Changing a minibinder against a DeoR-like sensor domain

The target is the C-terminal sensor domain of a DeoR-like transcriptional repressor from Desulfosarcina ovata: MADASTTVLALIDILQAKTDLTIITNSVKLLNDYARAGFTLIGTGGGLRAHSFAFVGALACRTLEAYNVDLALISCKGLDRERGVMESNEPEALVKQVMVRQAKTRILLADHTKFDQIVFMRTLDYANLDYVITDREPKRAWVDFFKKEGVQLIY

The starting binder, 68 residues long, is: NNKNDLFSQDELQRMQKYYELAVKFDLYVKKLRKQGSGGEVERKIQEGYEKMQREFAQIDEDFDRKNQ

Structure prediction before any mutation:
Amino acid sequence: MADASTTVLALIDILQAKTDLTIITNSVKLLNDYARAGFTLIGTGGGLRAHSFAFVGALACRTLEAYNVDLALISCKGLDRERGVMESNEPEALVKQVMVRQAKTRILLADHTKFDQIVFMRTLDYANLDYVITDREPKRAWVDFFKKEGVQLIY
Amino acid sequence: NNKNDLFSQDELQRMQKYYELAVKFDLYVKKLRKQGSGGEVERKIQEGYEKMQREFAQIDEDFDRKNQ
Repeated sequence: MADASTTVLALIDILQAKTDLTIITNSVKLLNDYARAGFTLIGTGGGLRAHSFAFVGALACRTLEAYNVDLALISCKGLDRERGVMESNEPEALVKQVMVRQAKTRILLADHTKFDQIVFMRTLDYANLDYVITDREPKRAWVDFFKKEGVQLIY
Repeated sequence: NNKNDLFSQDELQRMQKYYELAVKFDLYVKKLRKQGSGGEVERKIQEGYEKMQREFAQIDEDFDRKNQ
């Protein structure tokens, strides 16, 4: 199947060219799909959230807190210029907050369907991000907004 | 605190191209699964995945040539 793991696979070649690669993830899909890859893969453990096929909860967060990393790659369920980066549930939002806190560089992956969508819980403010990568050019208001916030938008 | 020099602009654009393809594939899979589940649906998903992998390789080749 191809979901978040497909996106991570696409970026692995670029990351491997820069450094020895170690991935720390709460994604069961990513752990399963890349168990035999040539890079080091660390799972967080924690409670399995079946809907997202990922570990969440206090143990997952504590595991992530033990690491200082170069890069956080996160997704979202919605973006709003006032409300920030949002998630559909608190357990996933808390994990993503830790990932961003522990990373030097923070990249949000958000496709065009996520823009101007308000969902359950604010995960992050845009001050917590360095880059936003999307699949197509968003509205001019969003381009101007990210420029104002100091976030580099890649489309 | 953090510097934004981990990635060149070319590397960021390369990441965007991969993400763009991955999004197209995920949307395609979602559409196929609304139509049903079964061997034919899963075969189409696998074929699309293989096509995407070939397109990833093309993106890599294009960027490698540029960065020579």

The binder's opening loop and first helix lie across a hydrophobic patch of the target that includes Leu11, Ile14, Leu71, Ile107, Leu109, Ile133 and Ile154, bordered by the target's Lys18, Asp111 and Asp135. Every structure here is modelled, and every effect on binding is a computed judgment of that model, not a measurement. Each round makes its changes in the best binder design so far.

1. What happens with leucine in place of Ala22? Predicted binding is unchanged, and the starting design stays. In the first helix, Ala22 rests against the target's Thr7, whereas leucine only grazes it. The extra bulk appears to find no pocket to fill.

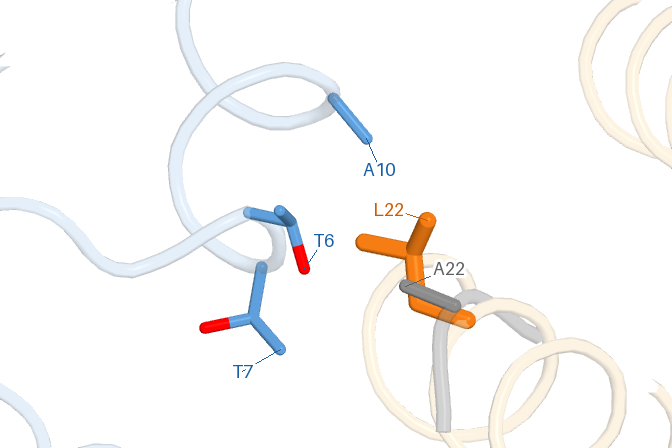
Leucine in place of Ala22 near the target's Thr6, Thr7 and Ala10, with the old side chain gray, the new one orange and target residues blue. Only one of the repeated predictions is pictured each time, with dashes for its possible hydrogen bonds; the text goes by what most predictions agree on, which may be fewer bonds.

2. How does the design fare with alanine in place of Leu21? Predicted affinity increases, and Ala21 is carried forward. Neither side chain at this first-helix position keeps a lasting contact with the target, so the contacts do not explain the gain.

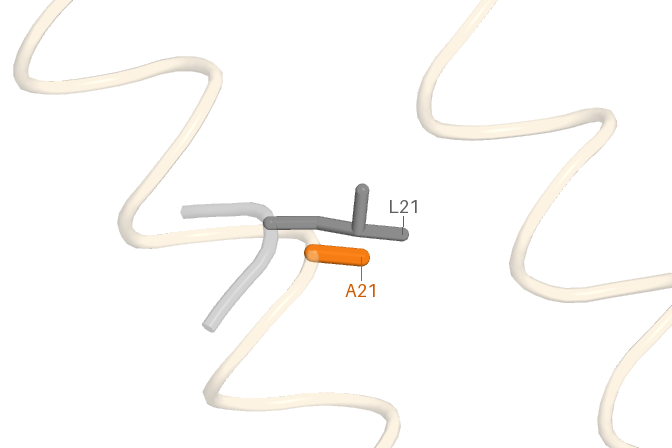
Alanine in place of Leu21, with no target residue near enough to draw.

3. What follows from lysine in place of Phe56? Predicted binding is improved, and Lys56 joins the best design so far. From the second helix, phenylalanine leans on the target's Ala10, while lysine brushes both Ala10 and Asp13. A positive charge may suit the neighborhood of that aspartate, although no salt bridge is seen.

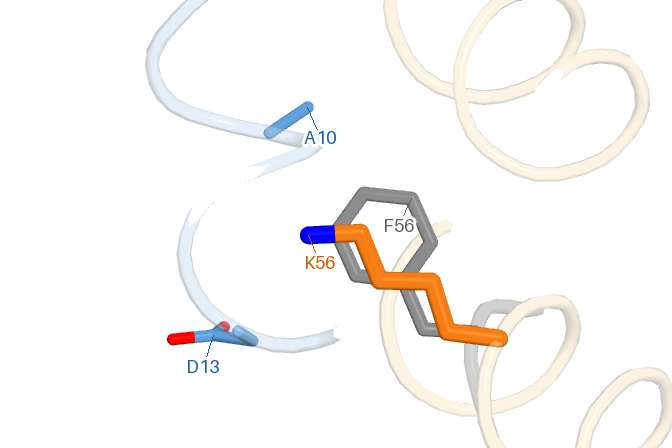
Lysine in place of Phe56, beside the target's Ala10 and Asp13.

4. What is the effect of histidine in place of Asn67? Predicted binding is essentially the same, so Asn67 stays. This position ends the second helix, and neither residue engages the target in any consistent way.

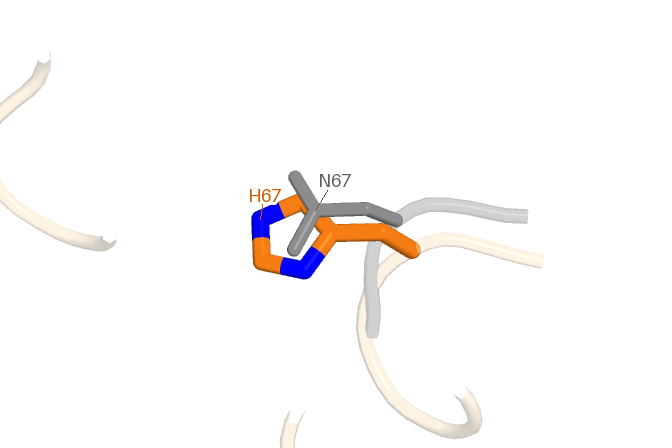
Histidine in place of Asn67, with no target residue within drawing range.

5. What does glutamine in place of Asp26 do? Predicted affinity holds about level, and the change is not kept. Both side chains hydrogen-bond from the first helix to the target's Thr6. A hydroxyl can pair with a carboxylate or an amide, so the negative charge seems dispensable.

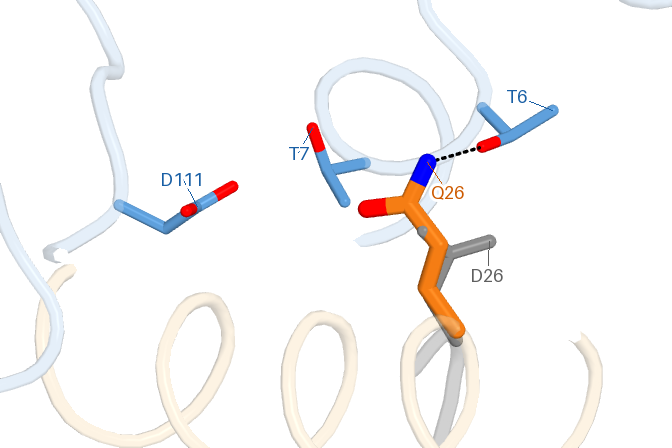
Glutamine in place of Asp26, with the target's Thr6, Thr7 and Asp111.

6. How does histidine in place of Tyr19 compare? Predicted binding is unchanged, and tyrosine remains. Tyr19 reaches from the first helix in among the target's Thr7, Leu109, Ala110, Asp111, Ile133 and Thr134, hydrogen-bonding to the backbone of Ala110 and Asp111. Histidine gives up those bonds and the Ala110 contact but keeps the other packing, and the binder's Tyr18 gains contact with the target's Leu11. A ring that fills the space may matter more than the hydrogen bonds.

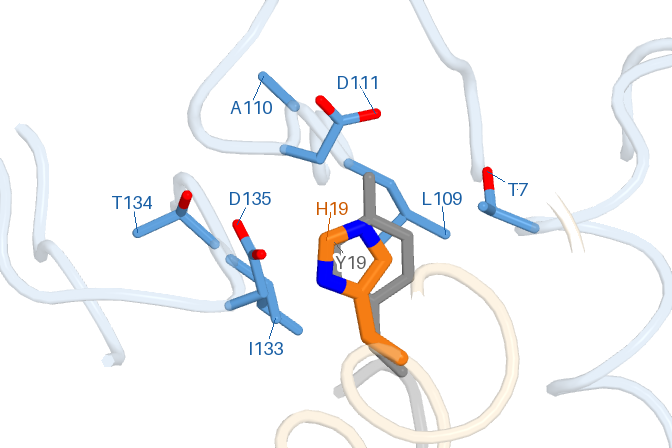
Histidine in place of Tyr19, among the target's Thr7, Leu109, Ala110, Asp111, Ile133 and Thr134.

7. What comes of phenylalanine in place of Leu12? Predicted affinity is about the same, so Leu12 stays. Either side chain, early in the first helix, lies against the target's Tyr131 and Ile154, which suggests room for an aromatic ring. Elsewhere, the binder's Lys3 gains a salt bridge to the target's Asp130, while the binder's Gln9 loses its hydrogen bond to the target's Gln152.

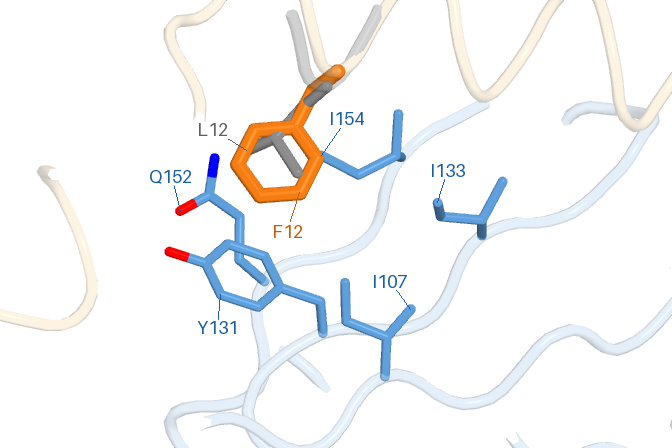
Phenylalanine in place of Leu12, near the target's Tyr131, Gln152 and Ile154.

8. What happens with methionine in place of Gln16? Predicted binding is greatly reduced, and the change is dropped. Gln16, midway along the first helix, lies against the target's Ile133, Ile154 and Tyr155 and hydrogen-bonds to the backbone of Thr134. With methionine, the binder cannot be placed reliably. Methionine is similar in size but lacks the amide, so that polar link probably helps anchor the helix.

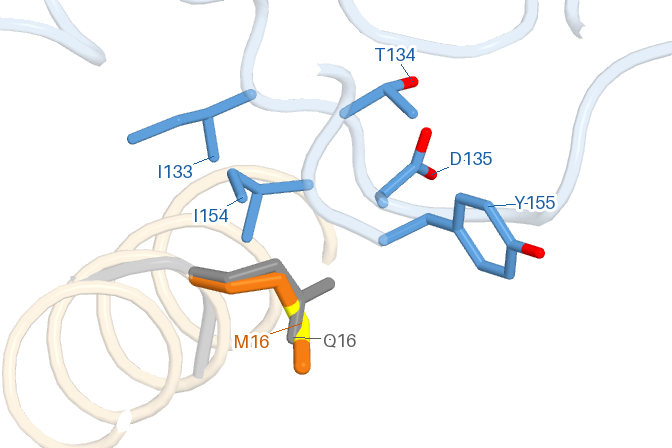
Methionine in place of Gln16, with the target's Ile133, Thr134, Asp135, Ile154 and Tyr155.

9. What is the result of alanine in place of Leu12, glutamate in place of Asp26 and valine in place of Lys56? Predicted affinity decreases sharply, and none is kept. The binder shifts on the target. Ala12 still meets the target's Tyr131 and Ile154, Glu26 only skims the target's Thr6 without the hydrogen bond, and Val56 lands on the target's Ile14. The binder's Leu6 loses its hold on the target's Lys18 and Leu71. New contacts form, including a hydrogen bond from the binder's Tyr49 to the target's Asp13, but apparently do not compensate. No single change can be blamed.

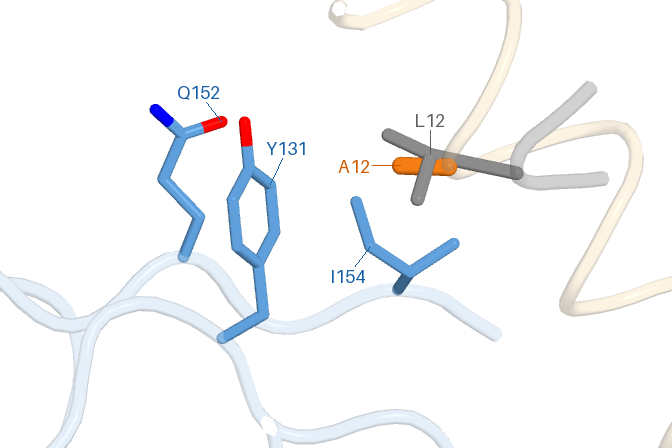
Alanine in place of Leu12, beside the target's Tyr131, Gln152 and Ile154.

10. How does the binder do with glycine in place of Asn4 and asparagine in place of Leu12? Predicted binding is much reduced, and both are discarded. Beforehand, Asn4 in the opening loop touches the target's Lys104, and Leu12 covers the target's Tyr131 and Ile154. Afterward, no dependable binding arrangement emerges. A polar amide on that hydrophobic surface is a plausible cause, but glycine may also loosen the loop.

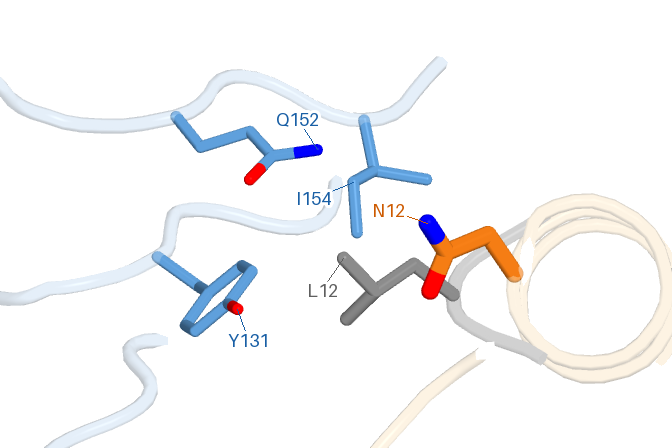
Asparagine in place of Leu12, with the target's Tyr131, Gln152 and Ile154.

11. What does lysine in place of Val23 bring? Predicted affinity decreases, so valine stays. Val23, in the first helix, nestles against the target's Asp111 and Asp135. Lysine forms a salt bridge with Asp111, but leaves Asp135 and comes close to the target's positively charged Lys114. The binder's Tyr19 also loses its hydrogen bond to the target's Ala110. Repulsion and a poorer fit may outweigh the new ion pair.

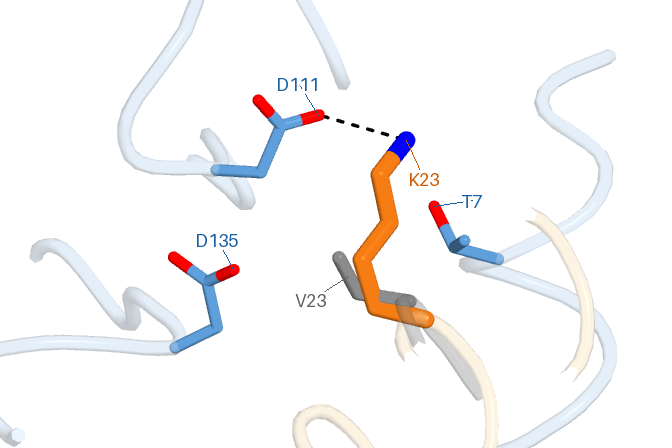
Lysine in place of Val23, near the target's Thr7, Asp111 and Asp135.

12. What follows from glutamate in place of Lys56? Predicted binding is strongly reduced, and lysine is retained. The light contacts with the target's Ala10 and Asp13 vanish, glutamate finds no stable partner, and the binder moves to a different position. Repulsion from Asp13 would fit both this loss and lysine's gain in round 3.

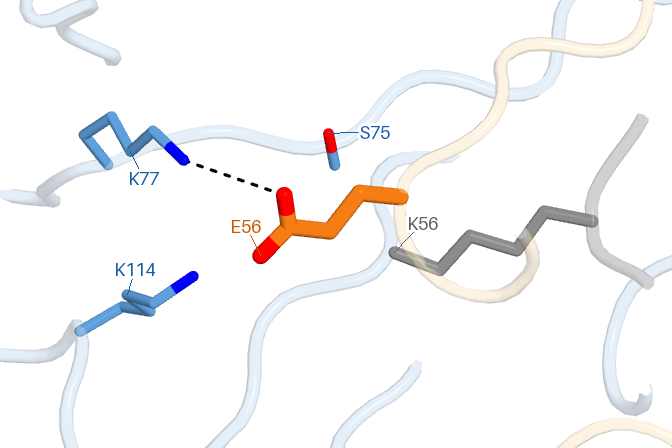
Glutamate in place of Lys56, with the old binder laid onto the new pose and the target's Ser75, Lys77 and Lys114 drawn.

13. What is the effect of glutamate in place of Arg14, lysine in place of Tyr19 and threonine in place of Ala22? Predicted affinity decreases steeply, and all are dropped. Previously, Arg14 lies on the target's Ile14, Tyr19 fills its pocket, and Ala22 sits lightly by the target's Thr7 and Ala10. The variant has no trustworthy placement. A charged lysine in the tyrosine's partly hydrophobic pocket could be the cause, though this round does not isolate it.

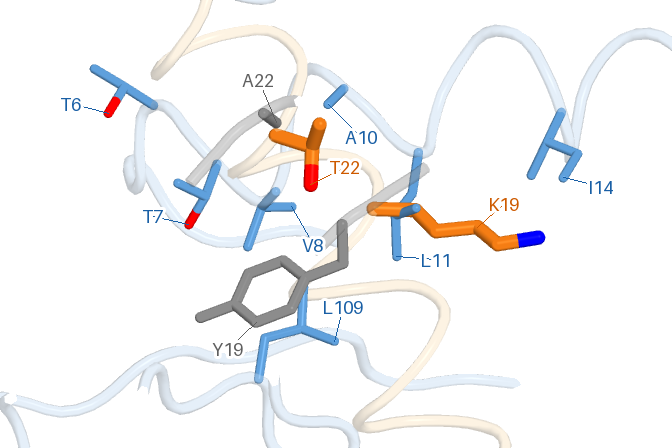
Lysine in place of Tyr19 and threonine in place of Ala22, laid onto the earlier design's pose near the target's Thr7, Ala10, Leu11 and Leu109.

14. How does serine in place of Leu6 fare? Predicted binding is reduced, and leucine stays. This loop position keeps its backbone hydrogen bond to the target's Lys18, but serine does not cover the target's Leu71 as leucine does. The binder's neighboring Phe7 also parts from the target's Ile107. The loop seems to need hydrophobic bulk here to stay seated.

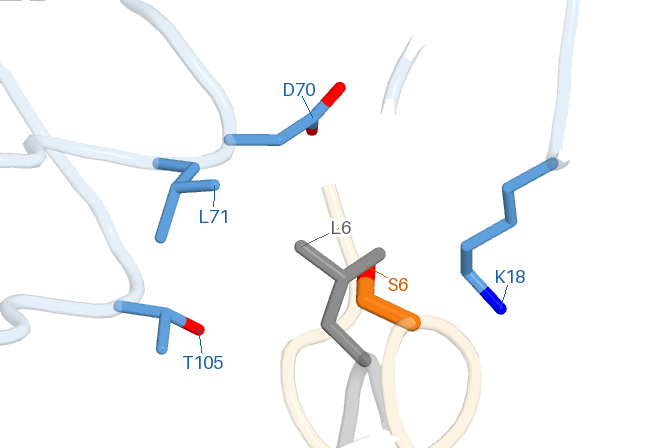
Serine in place of Leu6, with the target's Lys18, Asp70, Leu71 and Thr105.

15. What happens with tyrosine in place of Arg14 and alanine in place of Glu20? Predicted affinity increases, and both first-helix changes are carried forward. Their partners on the target stay the same, Ile14 for the tyrosine and Asp135 for the alanine, while the binder's Asn4 gains a backbone hydrogen bond to the target's Tyr131. A ring may cover isoleucine better, and alanine removes a negative charge beside an aspartate. Either or both could account for the gain.

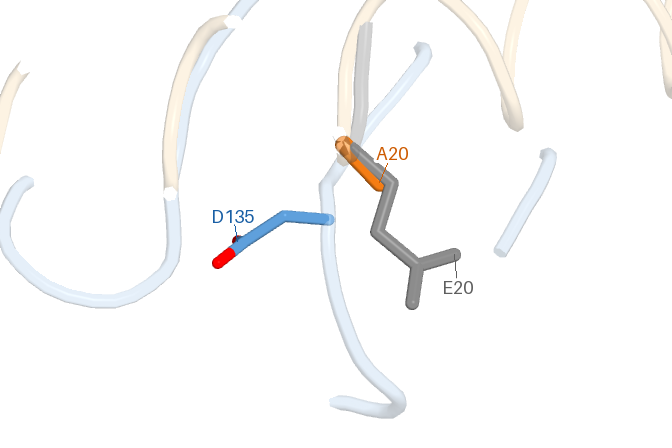
Alanine in place of Glu20, next to the target's Asp135.

16. What comes of proline in place of Leu6, isoleucine in place of Leu12 and phenylalanine in place of Leu27? Predicted binding is heavily reduced, and none is adopted. Pro6 trades the target's Leu71 for Thr105. Ile12 adds contact with the target's Ile133, and Phe27 extends from the target's Thr113 to Asp111 and His112. However, the binder's Phe7 leaves the target's Ile107, and the binder's Met15 leaves Ile133. The loop losses echo round 14, but the changes cannot be judged separately.

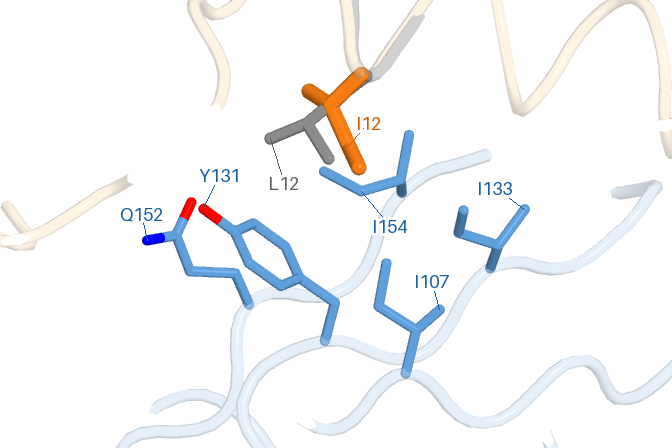
Isoleucine in place of Leu12, among the target's Ile107, Tyr131, Ile133 and Ile154.

17. What is the result of threonine in place of Ser8, glutamine in place of Asp26 and leucine in place of Asp64? Predicted binding is improved, and all three enter the best design so far. Asp26 by now only grazes the target's Thr6 and Thr7, and glutamine restores the hydrogen bond to Thr6. Position 8 in the loop and position 64 in the second helix have no regular target contact before or after. The binder's Glu11 gains packing against the target's Lys18, while the binder's Asn4 loses its bond to the target's Tyr131. Gln26 alone made no difference in round 5, so the credit belongs to the combination.

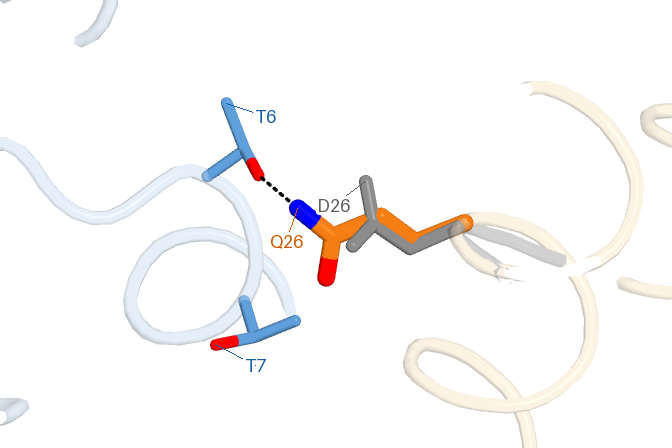
Glutamine in place of Asp26, beside the target's Thr6 and Thr7.

18. What does alanine in place of Tyr19 do? Predicted affinity decreases, and tyrosine stays. Alanine makes only glancing contact with the target's Thr7, Leu11 and Ile133, giving up the ring's broad packing and its hydrogen bonds. The binder's Asn4 also loses a hydrogen bond to the target's Thr105. Since histidine is tolerated, the emptied pocket is the likelier problem.

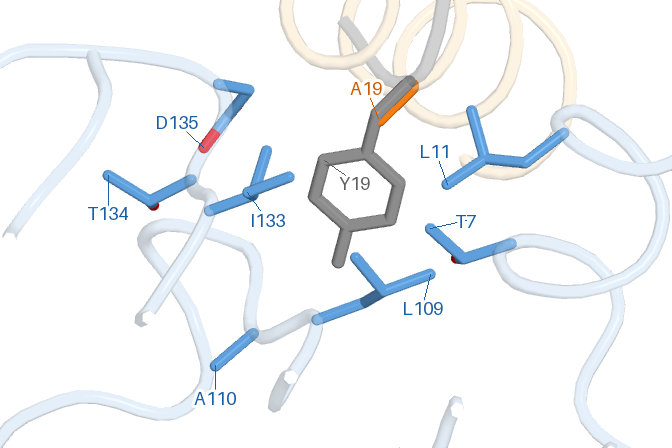
Alanine in place of Tyr19, with the target's Thr7, Leu11, Leu109, Ala110 and Ile133.

19. How does the design fare with tryptophan in place of Tyr14, asparagine in place of Tyr19 and histidine in place of Val23? Predicted binding is greatly reduced, and none is kept. Trp14 still lies on the target's Ile14. His23 hydrogen-bonds to the target's Asp111 but leaves Asp135, and Asn19 retains only the target's Thr7. An underfilled pocket would agree with round 18, though the other changes may contribute.

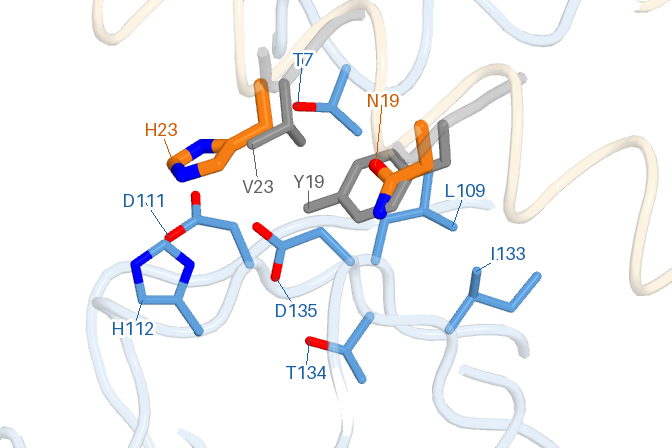
Asparagine in place of Tyr19 and histidine in place of Val23, near the target's Thr7, Leu109, Asp111, Ile133 and Asp135.

The overall best design comes from round 17 and carries Thr8, Tyr14, Ala20, Ala21, Gln26, Lys56 and Leu64. Its predicted binding is far better than the starting design's, and its interface is modelled with confidence. Its sequence is: NNKNDLFTQDELQYMQKYYAAAVKFQLYVKKLRKQGSGGEVERKIQEGYEKMQREKAQIDEDFLRKNQ

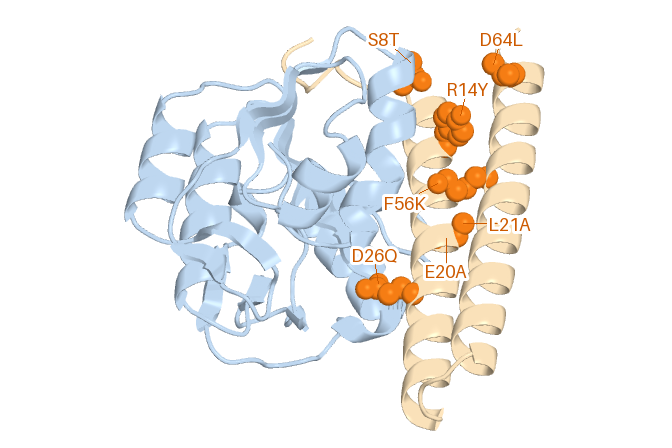
The whole final complex, with the target pale blue, the binder pale orange and side chains that differ from the start as orange spheres.

For this target, the predictions favor an interface carried by the binder's opening loop and first helix. They favor leucine at binder position 6, over the target's Leu71, and a large hydrophobic residue at 12, leucine or phenylalanine, over the target's Tyr131 and Ile154. Position 16 wants glutamine's amide near the backbone of the target's Thr134. Position 19 wants a ring, tyrosine or histidine, in the pocket by the target's Leu109 and Ile133. The binder's Phe7, Met15 and Tyr18 add hydrophobic cover, though none was varied.

Around that core, the predictions favor compact Val23 and the pairing of Tyr14 with Ala20 in the binder, a hydrogen-bonding side chain at 26 facing the target's Thr6, and lysine at 56 near the target's Asp13. They argue against serine at 6, methionine at 16, alanine at 19, lysine at 23 and glutamate at 56. Small or polar residues at 12 are also suspect, although they were tried only alongside other changes.